The target is the FlgD/Vpr Ig-like domain-containing protein from Rhodothermales.

Target sequence: MTALEFTLSAAPALIRTRIFDAQGRLVRTLEEAGLAARQGRLIWDGRDDAGRALRIGLYVILLEAVDERGGTVEAFKRPVVLVRAFD

Starting minibinder sequence: DRIIELLEKAFGEIDDLEGAFKVKPRYFREGGGLYIIVDLDFLEKNADFIRRFRDELERMIEEEEEEDEVLLNLLRVVNQFLDFVERRRRRQ

Folding the sequences together gives this model.
């Protein structure tokens, strides 16, 4: 199942994908410097960097394409909600 | 999974978000619970449809003689979606 789909304006590129909680704290790094084609997909399983399921709430997913010197070429943000059933 | 099937059917009937970075609905299970991750802009764009879906769920629940735990849990999920949409609108 695919959760994060992206199309970059230039490829190949390095991407950095991070997820922040509603207070702006970093909770998960999916990709620090992965080589990506023009189109690609990433999966987030709702877990933080320690492997624990995150609380119900609002999160921001930030995907950045970076150049070889670490400068941001493109950036995308998506606000997402995590909700629960069968408590 | 019945809840996932119902959500996928409902979300498949409404407009998707456009753009170069999209978050598709994600479903996963942990500790006896079902967790769902959904793009908030998608929920806002389709809020009228989601409210109608909630109303239909409430009608279906009222019509059944026995409690349907799947419908009740689906209603709980949908109410959470709408709650987040309403909170965002108040902050604007």
């Amino acid at each position: 199942m695919t959760a994060l789909e992206f199309t970059l304006s230039a490829a190949p590129a390095l991407i950095r994908t991070r997820i922040f909680d509603a207070q702006g704290r970093l909770v998960r790094t999916l990709e620090e410097a992965g080589l990506a084609a023009r189109q690609g997909r990433l999966i987030w399983d709702g877990r933080d960097d320690a492997g624990r399921a995150l609380r119900i709430g609002l999160y921001v997913i930030l995907l950045e394409a970076v150049d070889e010197r670490g400068g941001t070429v493109e950036a995308f943000k998506r606000p997402v909600v995590l909700v629960r059933a069968f408590d | 999974d019945r809840i996932i099937e119902l959500l996928e059917k409902a979300f498949g009937e409404i407009d998707d978000l456009e753009g170069a970075f999209k978050v598709k609905p994600r479903y996963f299970r942990e500790g006896g619970g079902l967790y769902i991750i959904v793009d908030l802009d998608f929920l806002e764009k389709n809020a009228d449809f989601i409210r109608r879906f909630r109303d239909e769920l409430e009608r279906m629940i009222e019509e059944e003689e026995e409690e349907d735990e799947v419908l009740l849990n689906l209603l709980r999920v949908v109410n959470q979606f709408l709650d987040f949409v309403e909170r965002r609108r108040r902050r604007q």

All structures and binding outcomes here are computed predictions, and none comes from an assay.

## Variant 1

The binder substitutions A20P/K22R/Y35T increase predicted affinity, and this variant becomes the incumbent, the design to beat. R22 keeps the backbone hydrogen bond to target E5 and adds a salt bridge to it. P20 still hydrogen-bonds to the backbone of target T7 and rests on F76, though it stops packing against T7. The smaller T35 retains contact with target L82 and a hydrogen bond to R84. The salt bridge or a stiffer proline loop may help, but their effects cannot be separated.

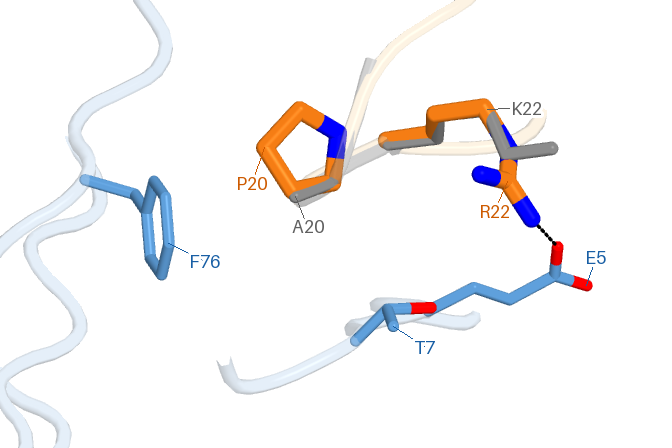
A20P and K22R near target E5, T7 and F76, with old side chains gray, new ones orange and target residues blue. In every panel, a dashed line is a polar contact in that particular model; the description keeps to bonds found in a majority of the models.

## Variant 2

With E30N/D39N/L40A, predicted affinity decreases sharply. The two neutral amides give up salt bridges, from position 30 to target R47 and from 39 to target R78. Binder D41 also loses its bridge to R78. A40 keeps its backbone bond to target P79 but no longer reaches V81. Leaving the positive R78 without either acidic partner is a plausible cost.

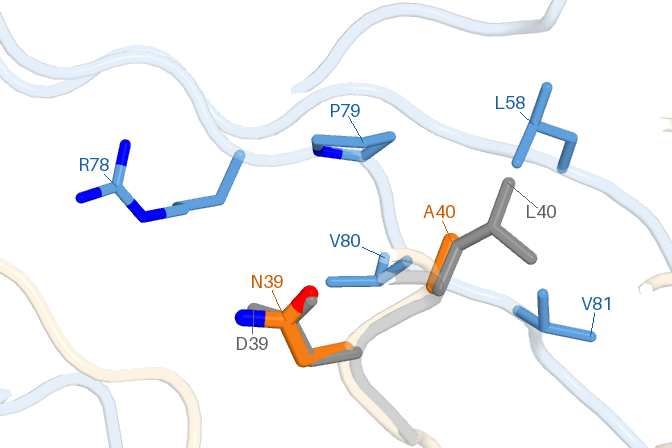
L40A and D39N beside target R78, P79, V80 and V81.

## Variant 3

T35Y/D39W/L40W brings a large decrease in predicted affinity. The complex cannot be modelled reliably, so there are no new contacts to compare. The old residues lie along the target strand from R78 to R84, where three large rings may not fit. Tryptophan also lacks the charge that pairs D39 with target R78.

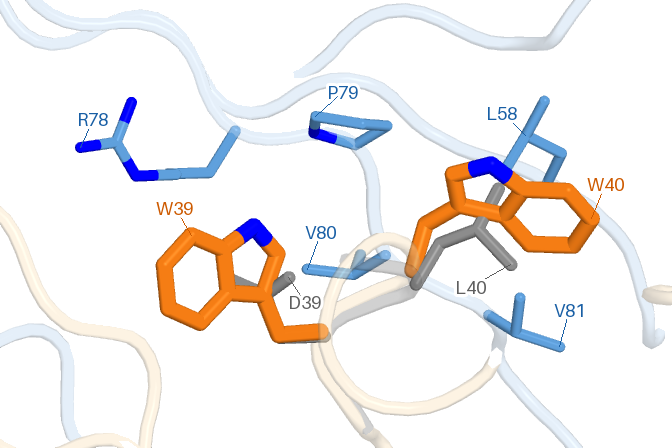
L40W and D39W with target R78, P79, V80 and V81.

## Variant 4

Predicted affinity decreases steeply for P20I/V23Y/T35W. V23 sits against target L4, R78 and V80, whereas Y23 finds no stable contact. Nearby, binder K24 loses its backbone bond to target A3, suggesting that tyrosine is too large and disturbs the strand pairing. I20 preserves the proline's contacts, while W35 lies against target L82 and R84 without the threonine's hydrogen bond.

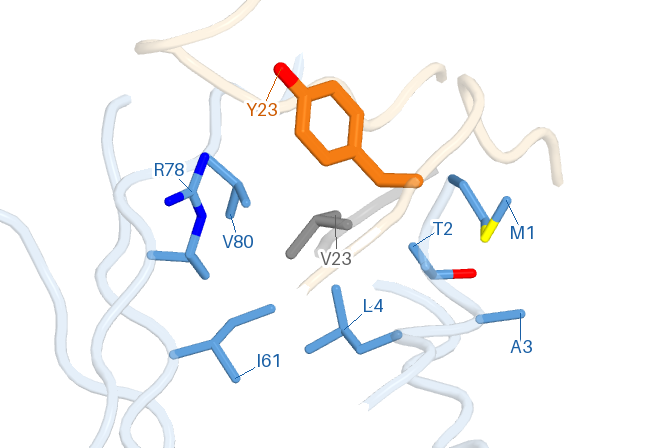
V23Y near target L4, R78 and V80.

## Variant 5

R26M/F84Q leaves predicted affinity essentially unchanged, and the incumbent stays. Position 26 shifts from target M1 to A3. F84 covers target I56, G57, V81 and V83, of which Q84 retains only V81, while binder L43 also comes to touch V81. The ring's broad coverage seems dispensable here, unless other changes offset its loss.

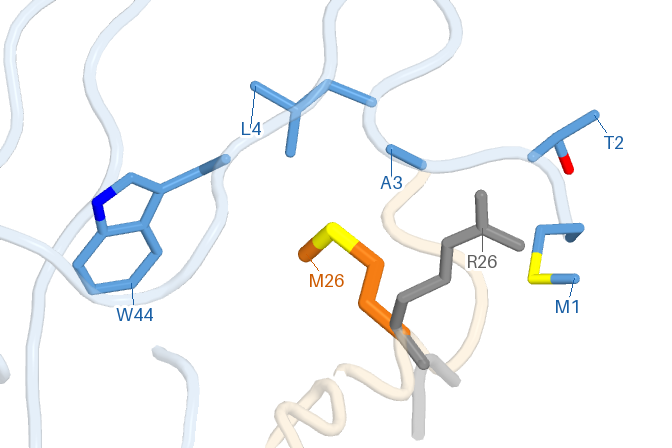
R26M near target M1 and A3.

## Variant 6

Predicted affinity holds steady with R22K/N73A, which is not kept. K22 retains the backbone bond to target E5 but not the salt bridge. A73 replaces a hydrogen bond to the backbone of target F86 with packing against that residue. Neither lost interaction appears essential, which weakens the salt bridge as an explanation for variant 1.

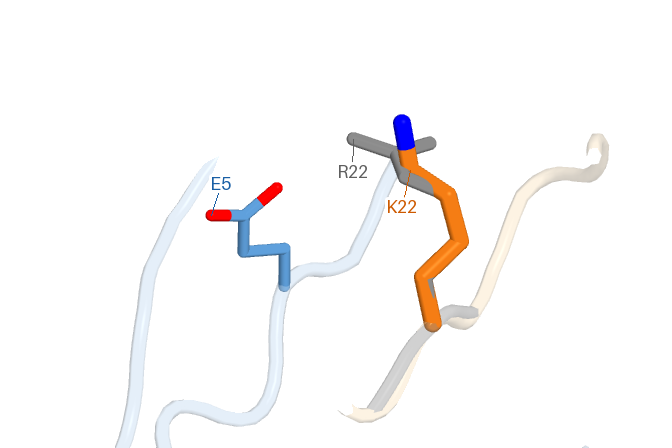
R22K beside target E5.

## Variant 7

R26Q/G33S increases predicted affinity and becomes the new incumbent, joining the substitutions from variant 1. Q26 rests on target A3 instead of M1. G33 only grazes target A85 and F86, but S33 packs against F86, and binder L43 gains contact with target V81. A small side chain at 33 may fill unused space. The shifts at 26 and 43 also occur in variant 5 without a gain, which hints at the serine without isolating it.

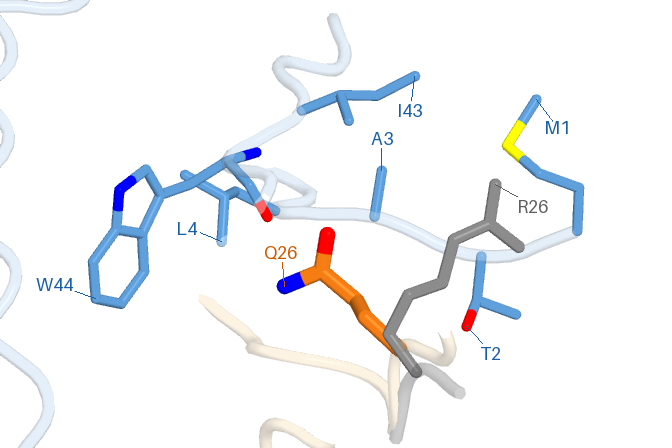
R26Q near target M1 and A3.

## Variant 8

For I3L/L17K/L40A, predicted affinity decreases. Positions 3 and 17 have little contact with the target before or after. As in variant 2, A40 holds the backbone bond to target P79 but trades V81 for V80, and here binder V77 also leaves target A85. Leucine's longer reach probably suits this hydrophobic patch, though the other substitutions could affect the binder's fold.

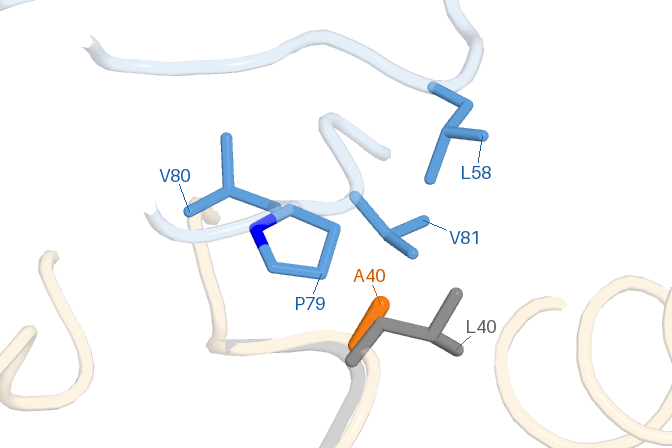
L40A beside target P79, V80 and V81.

## Variant 9

F21P/F28L/F81M decreases predicted affinity. F21 nestles among target L4, F6, I61, L63, F76, K77 and R78; proline reaches only F76, and neighboring P20 loses its backbone bond to target T7. L28 keeps target D45 and gains M1, but gives up I43 and W44. M81 still touches target V83. Emptying the largely hydrophobic pocket around F21 looks the likeliest cause.

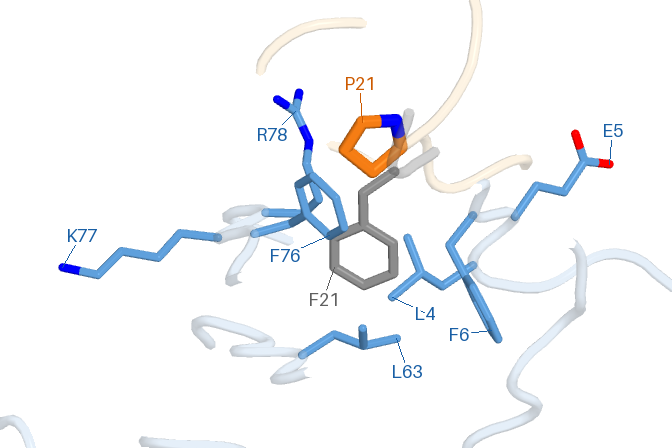
F21P among target L4, F6, L63, F76 and R78.

## Variant 10

A large decrease in predicted affinity follows F21Q/F84A. Q21 touches target F6 and F76 and hydrogen-bonds to the backbone of T7, but leaves the rest of the pocket. A84 retains only target V81. Since a similar loss of contact at 84 is tolerated in variant 5, the polar residue at 21 is the stronger suspect.

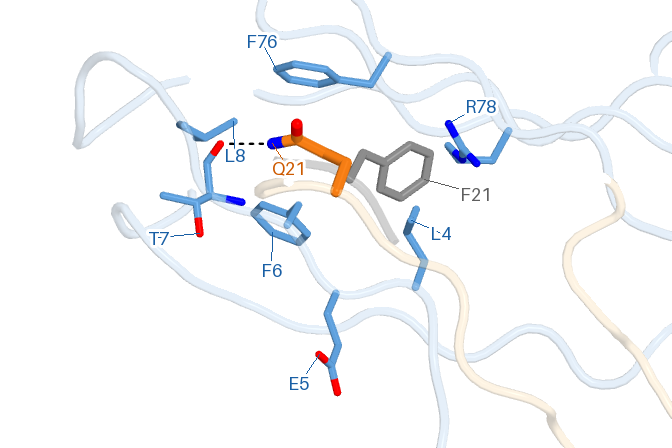
F21Q near target F6, T7 and F76.

## Variant 11

R22V/E30Q makes no appreciable difference to predicted affinity and is not adopted. V22 keeps the backbone bond to target E5 without a salt bridge, while Q30 swaps its salt bridge to target R47 for a hydrogen bond. Neither charge seems necessary, which points toward positions 39 and 40 as the trouble in variant 2.

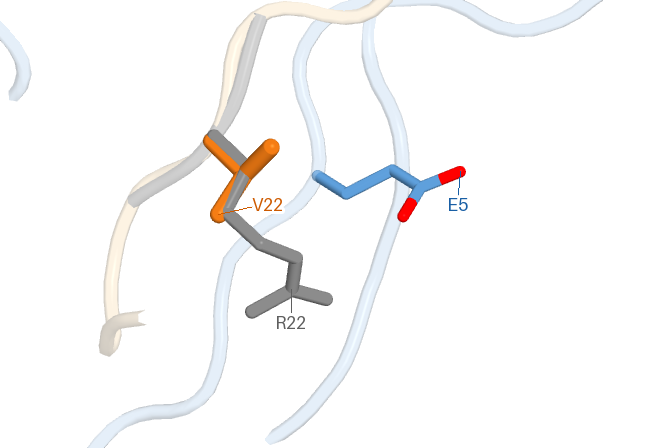
R22V beside target E5.

## Variant 12

With P20T/V77W/F84V, predicted affinity decreases greatly. T20 keeps the proline's contacts and adds packing against target T7. On the binder's last helix, W77 meets target V83 instead of A85, and V84 touches only V81. Binder I36 loses its packing against target V83, so the tryptophan may be crowding it out.

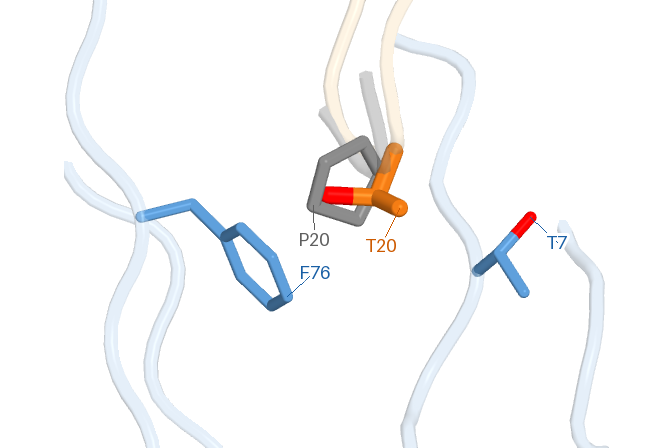
P20T beside target T7 and F76.

## Variant 13

P25L/G32W sharply decreases predicted affinity. No dependable binding arrangement emerges, so contacts cannot explain the result. In the incumbent, P25 only brushes target T2, while G32 makes a backbone hydrogen bond with target D87. Both sit in binder loops, where proline's rigidity and glycine's access to unusual backbone angles may help position the strands.

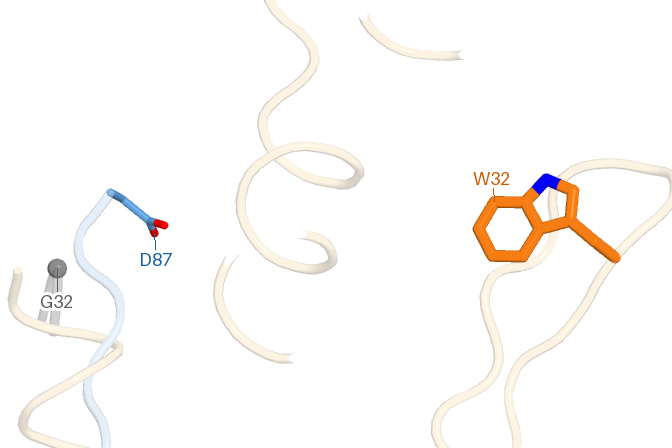
G32W near target D87, with the variant laid onto the incumbent's pose.

## Variant 14

Predicted affinity decreases markedly with S33W/F81Y. W33 keeps target F86 and adds R84, Y81 stays on target V83, and binder V77 loses target A85. These modest changes do not explain so large a drop. Tryptophan may strain the binder's strand, or the tyrosine hydroxyl may be poorly placed in nonpolar surroundings.

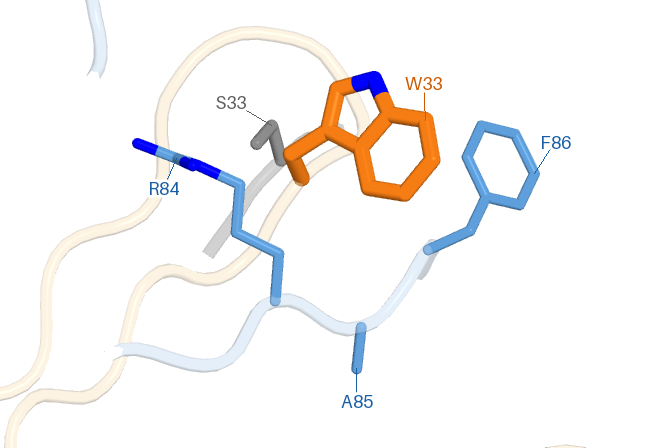
S33W beside target R84, A85 and F86.

## Variant 15

V23S/R29M/N73R decreases predicted affinity. The small, polar S23 only skims target A3, L4 and V80, where valine packs against L4, R78 and V80. M29 loses the salt bridge to target D87, although R73 supplies another in place of its hydrogen bond to target F86. Together with variant 4, this suggests that position 23 needs a compact hydrophobic side chain.

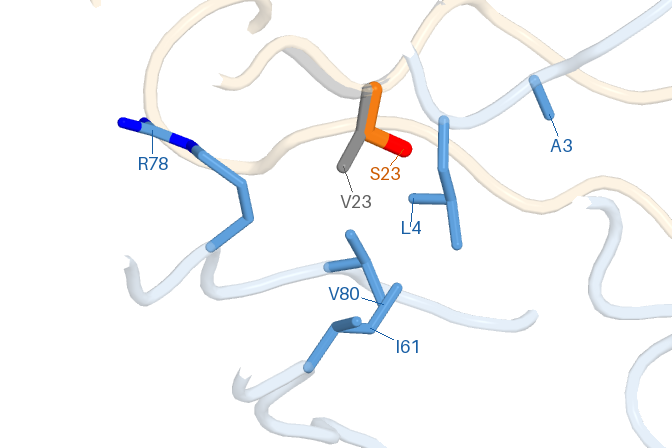
V23S near target A3, L4, R78 and V80.

## Variant 16

F21H/T35Y/L72R produces a steep decrease in predicted affinity. Like glutamine, H21 bonds to the backbone of target T7 and touches F6 and F76, but misses L4, I61 and L63. A polar ring seems a poor replacement for phenylalanine. Y35 loses the hydrogen bond to target R84, and binder G32 and S33 lose their holds on target D87 and F86. Position 72 has no lasting target contact either way.

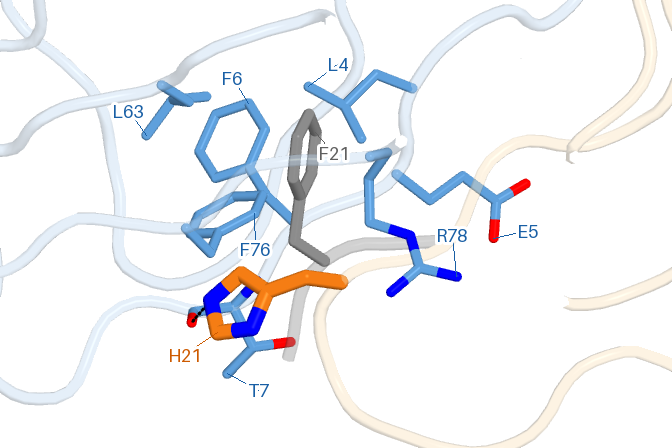
F21H near target L4, F6, T7, L63 and F76.

## Variant 17

For F28M/D39S/N73H, the decrease in predicted affinity is large. M28 keeps target D45 but loses I43 and W44. S39 cannot form the salt bridge to target R78, and binder D41 stops packing on that arginine. H73 preserves the hydrogen bond to target F86 and adds contact with D87. The losses at 28 and 39 echo earlier decreases, and either could be responsible.

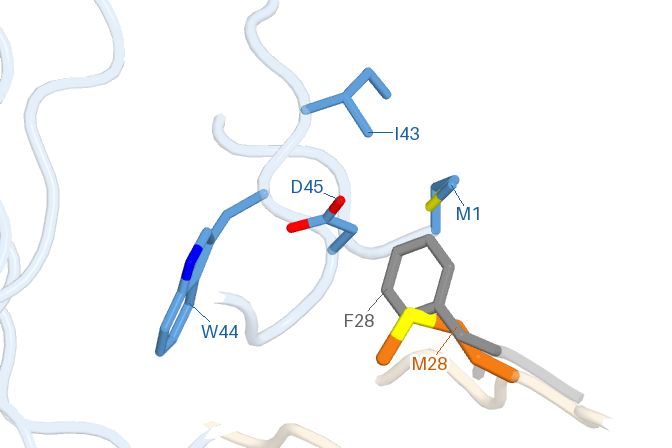
F28M beside target I43, W44 and D45.

## Variant 18

Predicted affinity decreases with P20M/T35D/D41F. M20 adds packing against target T7 and L8, and D35 turns the hydrogen bond to target R84 into a salt bridge. F41, however, hardly reaches target R78, giving up the aspartate's salt bridge to it and its packing on R78 and P79. That loss may outweigh the new contacts.

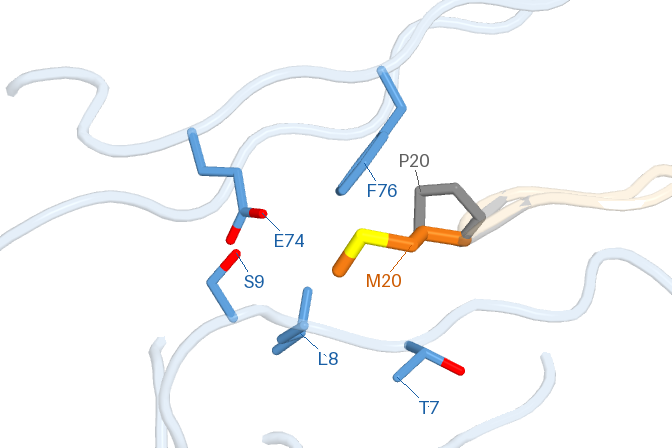
P20M near target T7, L8 and F76.

## The final design

Variant 7 is the best design overall. It carries A20P/K22R/R26Q/G33S/Y35T, has a confidently modelled interface, and exceeds the starting design in predicted affinity.

Final sequence: DRIIELLEKAFGEIDDLEGPFRVKPQYFREGGSLTIIVDLDFLEKNADFIRRFRDELERMIEEEEEEDEVLLNLLRVVNQFLDFVERRRRRQ

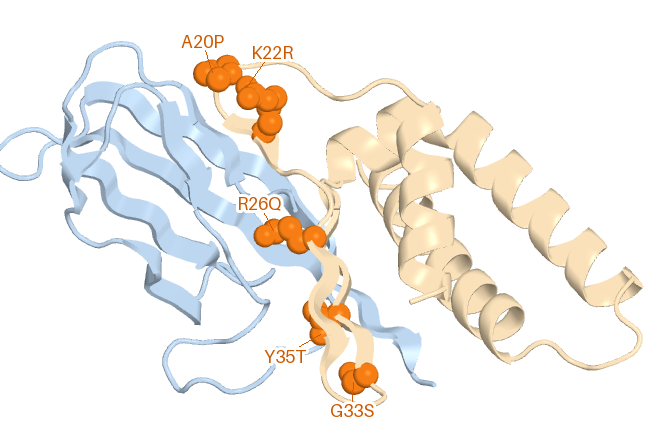
The final complex, with the target pale blue, the binder pale orange and side chains that differ from the start as orange spheres.

## What the target wants

The predictions favor a binder that pairs its backbone with two stretches of the target: binder 20–24 with target A3–T7, and binder 32–40 with target P79–D87. Side-chain preferences are inferences, since every variant combines substitutions.

The best-supported choices are phenylalanine at binder 21, filling the pocket around target F6, L63 and F76, and acidic residues at binder 39 and 41, facing target R78. The predictions also favor a compact hydrophobe at binder 23, an aromatic ring at 28 against target I43 and W44, and leucine at 40 against target P79 and V81. Small polar residues suit binder 33 and 35, beside target F86 and R84. Charges at binder 22 and 30 appear optional, and 84 tolerates glutamine in the combination tried.

The changes to avoid are proline or polar residues at binder 21, loss of the acids around target R78, and bulky aromatics at binder 23, 32, 33, 35, 39, 40 or 77. Extra contacts alone do not ensure higher predicted affinity.